# Substitutions in an antibody against a DAHP synthase ferredoxin-like domain-containing protein

The target is a DAHP synthase ferredoxin-like domain-containing protein from Prosthecochloris.

Target sequence: MGLENFIVQVNNRCSRQEFASIIDNVRKAGGEIVAQLPDQSTLIITIESSLKKQIEAMPLVELVGGIRIQPKPLRRIQVRQRSTQ

Starting antibody Fv, with heavy and light chains each numbered sequentially: VH: EVQLVESGGGLVQPGRSLRLSCTASGFTVGDRLMSWVRQAPGKGLEWVAEIKAKIYGGHTEYAESVKGRFTISRDDSKSIVYLQMNSLRTEDTALYYCTRIGQIDTDLYIIYPMYMDVWGKGTTVTVSS VL: DIQMTQSPSSVSASVGDRVTITCRASQSISDYLNWYQQKPGKAPKLLIRAASSLQSGVPSRFSGSGSGTDFTLTISSLQPEDFASYFCQQGYSTPYTFGGGTKVEME

Predicted structure:
Amino acid sequence: MGLENFIVQVNNRCSRQEFASIIDNVRKAGGEIVAQLPDQSTLIITIESSLKKQIEAMPLVELVGGIRIQPKPLRRIQVRQRSTQ
Amino acid sequence: EVQLVESGGGLVQPGRSLRLSCTASGFTVGDRLMSWVRQAPGKGLEWVAEIKAKIYGGHTEYAESVKGRFTISRDDSKSIVYLQMNSLRTEDTALYYCTRIGQIDTDLYIIYPMYMDVWGKGTTVTVSS
Amino acid sequence: DIQMTQSPSSVSASVGDRVTITCRASQSISDYLNWYQQKPGKAPKLLIRAASSLQSGVPSRFSGSGSGTDFTLTISSLQPEDFASYFCQQGYSTPYTFGGGTKVEME
């Protein structure tokens, strides 16, 4: 049907290795990692909505919920030439 | 502590105008998606208007029932969100809540779980002849 | 606009009862459904987000289920502090619409 964006919250006692394993398994399922927020035990992913239950069933995953993602505007860096005169 | 405090409600006649204020503390109002939600007596809740964070241009959106009559705005220096209500009708009678939309702020994105995480206590608007 | 139909509009119940409240969306909203509790004279308080995820501090007797169009809030064993009004809200698209509410009152 369609790609949707999800927040994935994991057990807050999840180790670094376990967190990385969850990321790998999301990718293997065909998902894309939008953001990793390990200090909040949280991933933001994009995956086919039909696969939400597969992510929910992963060990240490406690919540998978729909979200909206809004990209921040890019800031243009303006480089000024120094006057040597 | 995060707080929202509404004021400016009152009794007005149909066709008149009223401006509601929402004073925010404990956070920067210009960084958040802010909204107004109203509750008519003995009725459910109705989303009214929203104003986006400053980095998104402060764009506004309105419920169809109020479009063209109500204006949401913000004064970031005073930490106040306003709702200007023009051409008031009896069906606008309600308790008006100021709300903040939940978010997760990252380097490249703002993530919205699309619920109101903070509510004020509301201010009552009565439109009656 | 997405209409949210909530039922029942009220229920009379006793402490210890199981209470079930339903919410139906006029189109699929995936799991973008939230439940709020509102006690008399107070602002609504978020109980459940994403159809089934309990907010911190919310007792485990509250649970939510559903996806798509049909959603349920259940209070497994009603407590005195649970007499209140309950509202569903879709967060799928603006305007964010609410159900008409369910008043849970003491029998």

All structures and binding effects described here are computed predictions, not measurements.

## CDR-H3 and its neighbors

Step 1 is heavy Met114Gln + light Gly91Asp. The methionine rests against target Arg68, which the glycine only grazes. The pair is predicted to impair binding, and the starting design remains the current lead. The variant cannot be placed reliably on the target, so its contacts offer no explanation and neither substitution can be singled out.

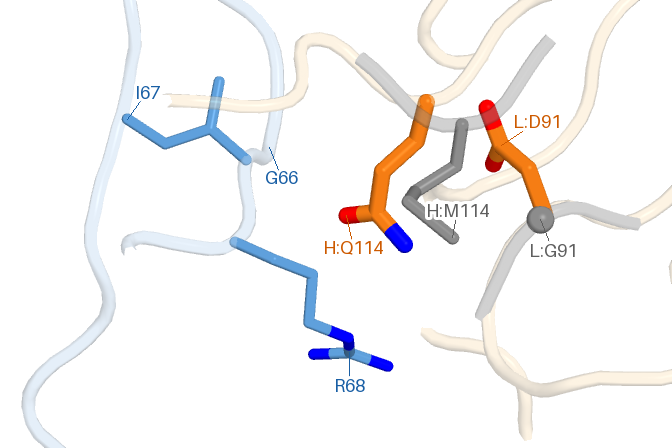
Heavy Met114Gln + light Gly91Asp near target Arg68, with old side chains in gray, new ones in orange and target residues in blue. The close-ups each come from a single predicted structure, whose polar contacts are dashed; the text follows the consensus of the predictions, so the two can differ.

Step 2, heavy Ile104Met, changes a residue that lies against target Ile7. This substitution is also predicted to impair binding, again without a dependable model of the complex. Both side chains are hydrophobic, so the site may prefer the compact, branched isoleucine to the longer, more flexible methionine.

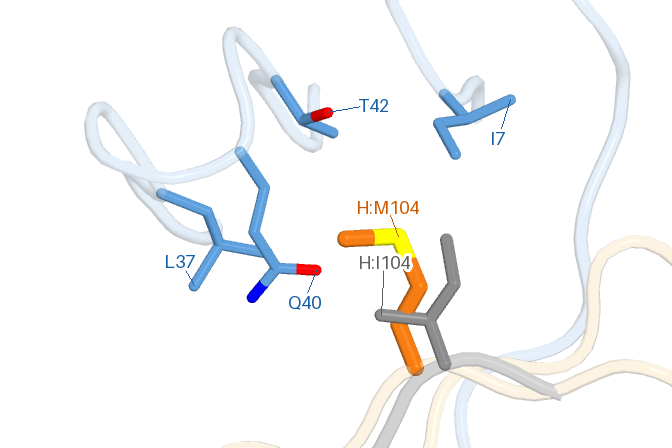
Heavy Ile104Met with target Ile7, Leu37, Gln40 and Thr42.

Step 3 is heavy Ile110Thr. The isoleucine makes a backbone-to-backbone hydrogen bond with target Gln70 and leans on target Lys72. Threonine is predicted to improve binding, and the variant becomes the current lead. The backbone bond survives, while the packing against Lys72 disappears. Threonine keeps the beta branching that suits an extended backbone, and its hydroxyl may be more at home beside two polar target residues.

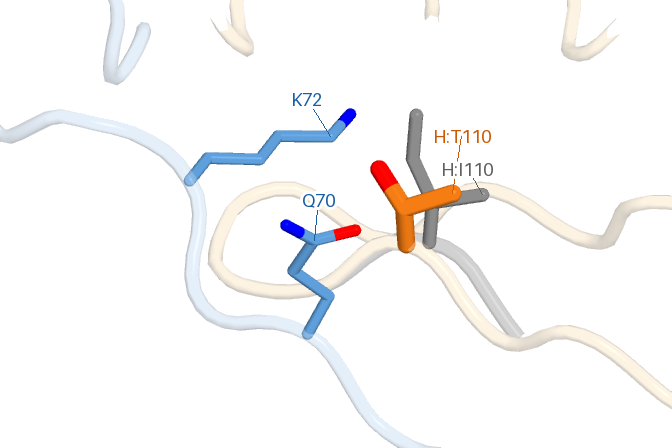
Heavy Ile110Thr beside target Gln70 and Lys72.

Step 4 combines heavy Asp107Pro + heavy Thr110Ile. The aspartate only brushes target Lys72, and the threonine holds the backbone bond to target Gln70. Together the substitutions are predicted to impair binding severely, and neither is kept. Heavy Ile110 again meets Lys72 and heavy Ile104 settles against target Ile7, but heavy Ile55 loses target Pro73. Undoing step 3 probably accounts for some of the loss, and proline may also constrain the loop unfavorably.

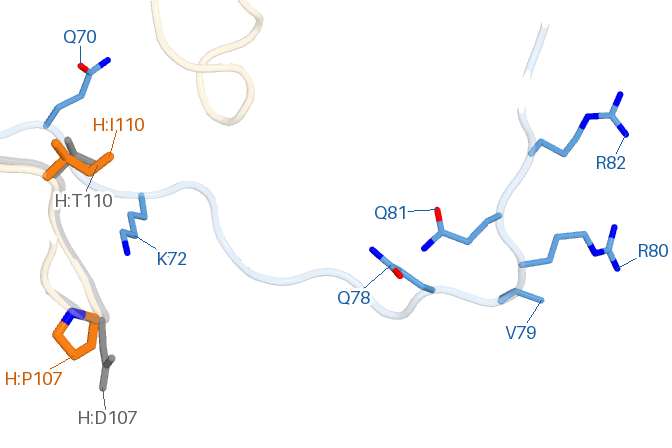
Heavy Asp107Pro + heavy Thr110Ile with target Gln70, Lys72 and Gln78 through Arg82.

## The light chain opposite target Lys52 and Gln9

Step 5 is light Asp31Thr. This CDR-L1 aspartate forms a salt bridge with Lys52 in a target helix, sits against target Gly65 and hydrogen-bonds to the backbone of target Gly66. The change is predicted to impair binding, so the aspartate stays. Threonine merely rests against Lys52, which suggests that a neutral hydroxyl cannot stand in for the carboxylate.

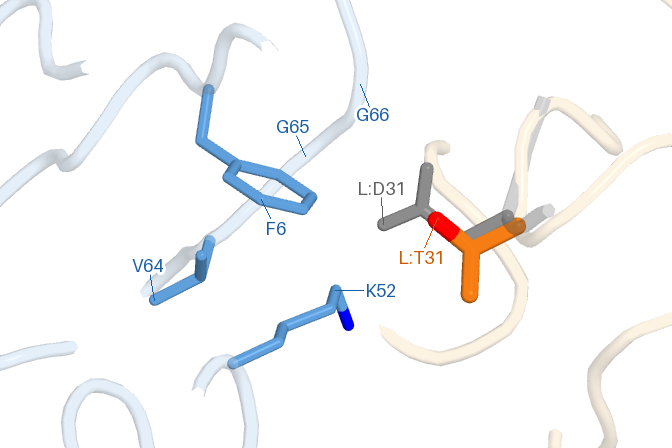
Light Asp31Thr with target Lys52, Gly65 and Gly66.

In step 6, light Arg49Val replaces a framework residue that hydrogen-bonds to target Gln9. Valine is predicted to impair binding and is set aside. It contacts target Leu63 but cannot make the Gln9 bond. Hydrogen bonds from light Asp31, Tyr32 and Tyr92 to target Gly66, Ile67 and Arg68, respectively, also vanish, although heavy Tyr112 and light Tyr96 gain contacts with Arg68. The long arginine may therefore help position the whole light chain.

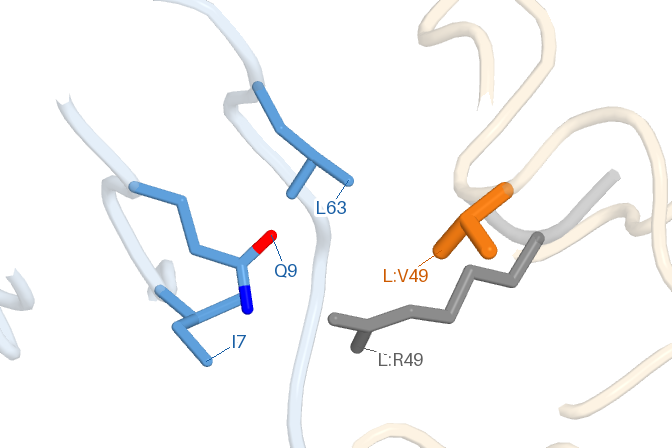
Light Arg49Val with target Ile7, Gln9 and Leu63.

Step 7, light Ser52Thr, alters a CDR-L2 residue with no lasting target contact. Predicted binding is essentially unchanged, and the current lead keeps serine. Threonine skims target Lys52 and Glu56, and contacts appear elsewhere, including a hydrogen bond from the light Ala50 backbone to target Lys52. The position seems peripheral enough to accept an extra methyl group without benefit.

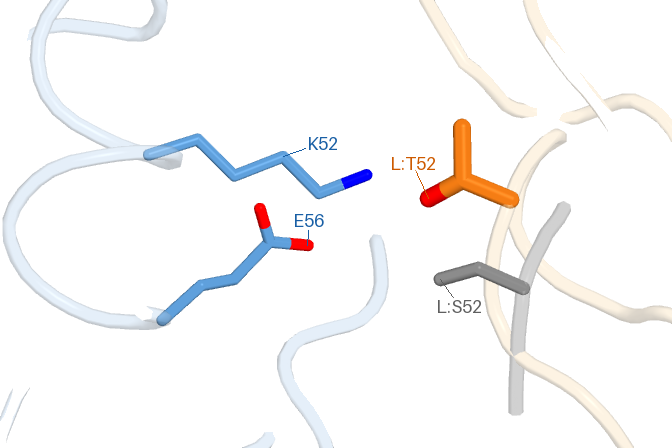
Light Ser52Thr near target Lys52 and Glu56.

## The CDR-H3 tip at target Lys72

Step 8 is heavy Asp107Gly + heavy Leu108Glu. The aspartate has only marginal contact with target Lys72, while the leucine hydrogen-bonds to it backbone to backbone. The combination is predicted to impair binding and is dropped. Both contacts persist, so they do not explain the result. Greater loop flexibility from glycine and loss of the hydrophobic leucine are both possible causes.

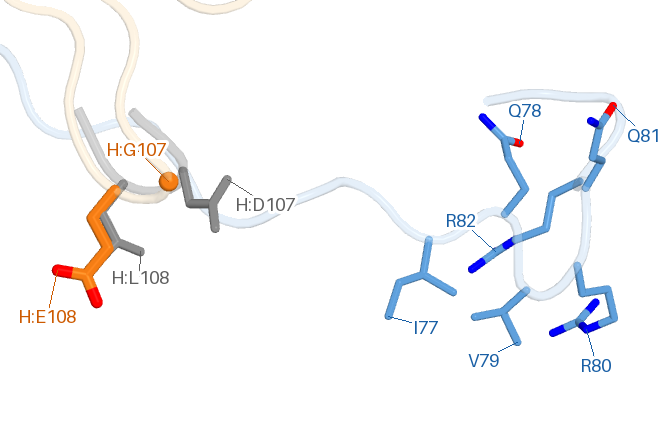
Heavy Asp107Gly + heavy Leu108Glu with target Ile77 through Arg82.

Step 9, heavy Asp105Glu + light Arg49Gly, involves two polar contacts: the aspartate's salt bridge with target Lys72 and the arginine's hydrogen bond to target Gln9. The pair is predicted to impair binding greatly, and the current lead stands. No trustworthy binding geometry emerges. Losing the arginine is a plausible cause in view of step 6, but the effect of lengthening the acidic side chain cannot be separated from it.

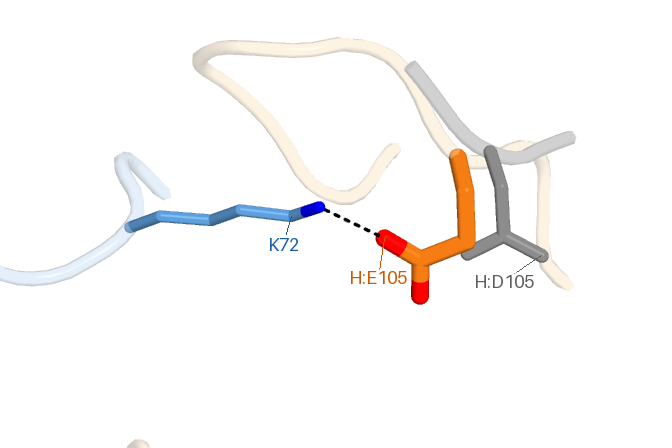
Heavy Asp105Glu beside target Lys72.

## The light-chain loops along target Leu63 to Arg68

Step 10 is light Asp31Leu, at the aspartate that engages target Lys52, Gly65 and Gly66. Leucine is predicted to impair binding severely and is not retained. The resulting complex is too uncertain for contacts to be assigned. Leucine resembles aspartate in shape but offers neither charge nor side-chain hydrogen bonds, so it probably leaves the lysine and the target backbone without a polar partner.

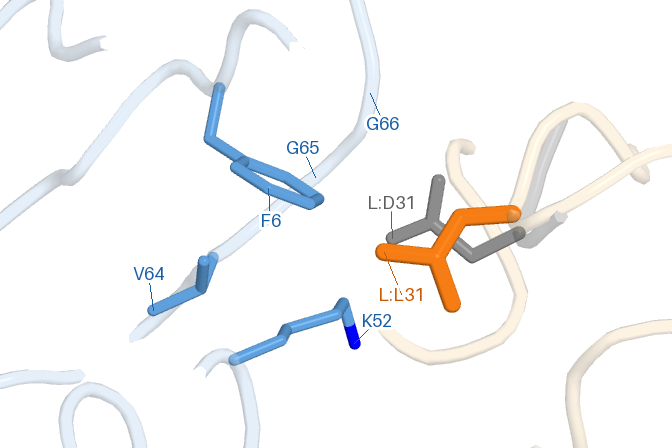
Light Asp31Leu, laid onto the earlier design's pose, with target Lys52, Gly65 and Gly66.

Step 11, light Ser53Val, changes a CDR-L2 serine that sits against target Leu63. This substitution is predicted to impair binding, leaving the current lead as it is. Valine touches the same leucine, so the contacts show no clear cause. Its branched side chain may be too bulky here, even opposite a hydrophobic partner.

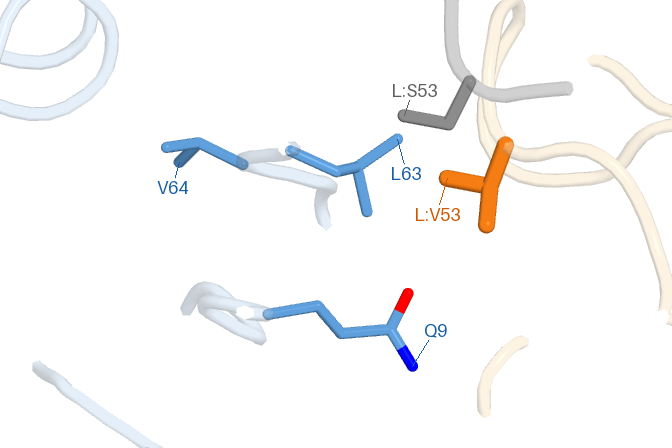
Light Ser53Val with target Gln9, Leu63 and Val64.

Step 12, light Ser53Gly, replaces the same serine next to target Leu63. Glycine is predicted to improve binding and joins heavy Thr110 in the current lead. Contact with Leu63 becomes faint, while heavy Thr106 gains packing against target Ala35. The order of glycine, serine and valine suggests that less bulk lets the antibody seat more comfortably, though glycine's backbone freedom could also contribute.

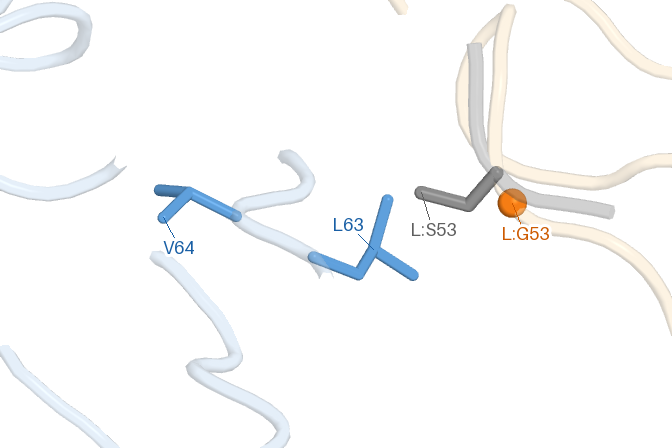
Light Ser53Gly beside target Leu63 and Val64.

Step 13 is light Asp31Ser + light Tyr92Arg. The aspartate holds its salt bridge to target Lys52, and the CDR-L3 tyrosine bonds to target Arg68 through its own backbone. The two are predicted to impair binding and are not carried forward. Arginine preserves the backbone bond, but serine scarcely reaches Lys52 or target Val64 through Gly66. Hydrogen bonds gained from light Ser30 to target Glu4 and from light Tyr96 to Arg68 apparently do not compensate. A cost for losing the carboxylate fits steps 5 and 10, although a positive charge near Arg68 may also matter.

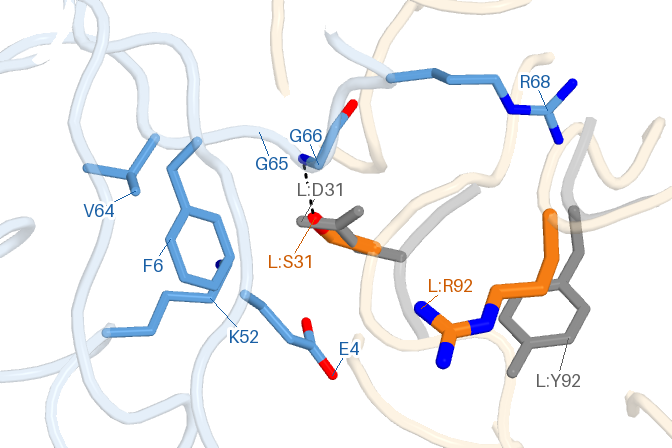
Light Asp31Ser + light Tyr92Arg with target Glu4, Lys52, Gly66 and Arg68.

Step 14 combines heavy Pro113Leu + light Tyr32Leu. The proline lightly touches target Ile67. The tyrosine covers target Gly66 through Arg68, hydrogen-bonding to Arg68 and to the backbone of Ile67. This pair is predicted to improve binding, and both substitutions enter the current lead.

Light Leu32 retains only the Gly66 packing, and heavy Leu113 just grazes target Ile7 and Ile67. Elsewhere, heavy Lys52 gains a hydrogen bond to target Gln70, heavy Ile55 meets target Lys72, and heavy Tyr112 closes against Arg68. The leucines may allow a better fit of the heavy chain, but neither can be credited alone.

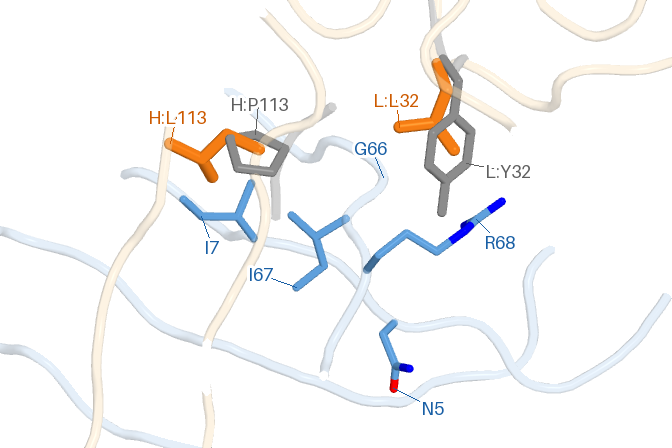
Heavy Pro113Leu + light Tyr32Leu with target Ile7, Gly66, Ile67 and Arg68.

## CDR-H2 over target Gln70 to Pro73

Step 15 is heavy Tyr56Met. The tyrosine lies across target Gln70 through Pro73 and hydrogen-bonds to the backbone of Gln70 and Pro71. Methionine is predicted to impair binding sharply, so tyrosine remains. The new side chain contacts only Gln70. Heavy Lys52 and Tyr112 also lose their hydrogen bonds to Gln70, and Tyr112 no longer packs against target Arg68. The rigid ring and its hydroxyl probably organize this whole patch.

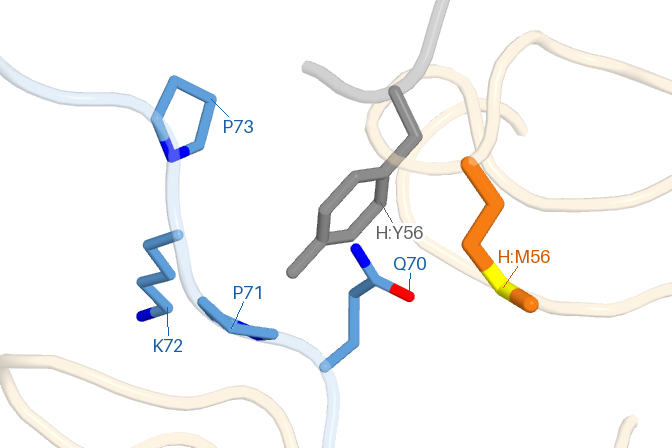
Heavy Tyr56Met with target Gln70, Pro71, Lys72 and Pro73.

## The interface as a whole

The best design in the series is that of step 14, carrying heavy Ile110Thr + heavy Pro113Leu + light Tyr32Leu + light Ser53Gly. Together these are predicted to improve binding greatly over the starting design.

Final sequence: VH: EVQLVESGGGLVQPGRSLRLSCTASGFTVGDRLMSWVRQAPGKGLEWVAEIKAKIYGGHTEYAESVKGRFTISRDDSKSIVYLQMNSLRTEDTALYYCTRIGQIDTDLYTIYLMYMDVWGKGTTVTVSS VL: DIQMTQSPSSVSASVGDRVTITCRASQSISDLLNWYQQKPGKAPKLLIRAASGLQSGVPSRFSGSGSGTDFTLTISSLQPEDFASYFCQQGYSTPYTFGGGTKVEME

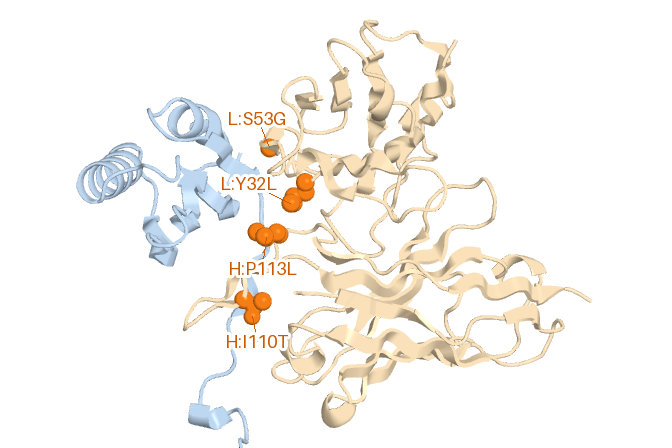
The final complex, with the target in pale blue, the antibody in pale orange and side chains that differ from the start as orange spheres.

The predictions favor a binder whose CDR-H3 pairs with the target backbone, joining heavy Leu108, Thr110 and Tyr112 to target Lys72, Gln70 and Arg68, respectively. Heavy Tyr109 and Ile111 cover a hydrophobic surface that includes target Val34, Ile44 and Ile69, although neither is varied here. The best-supported side chains are tyrosine at heavy 56 for target Gln70 through Pro73, aspartate at light 31 for target Lys52, and arginine at light 49 for target Gln9.

Smaller can be better: the predictions prefer threonine to isoleucine at heavy 110, and glycine to serine or valine at light 53. The leucines at heavy 113 and light 32 are favored as a pair, and the case for keeping heavy Asp105 and Met114 likewise rests on combined substitutions. The predictions disfavor neutral replacements at light 31 and 49, methionine at heavy 56 or 104, and added bulk against target Leu63 from light 53.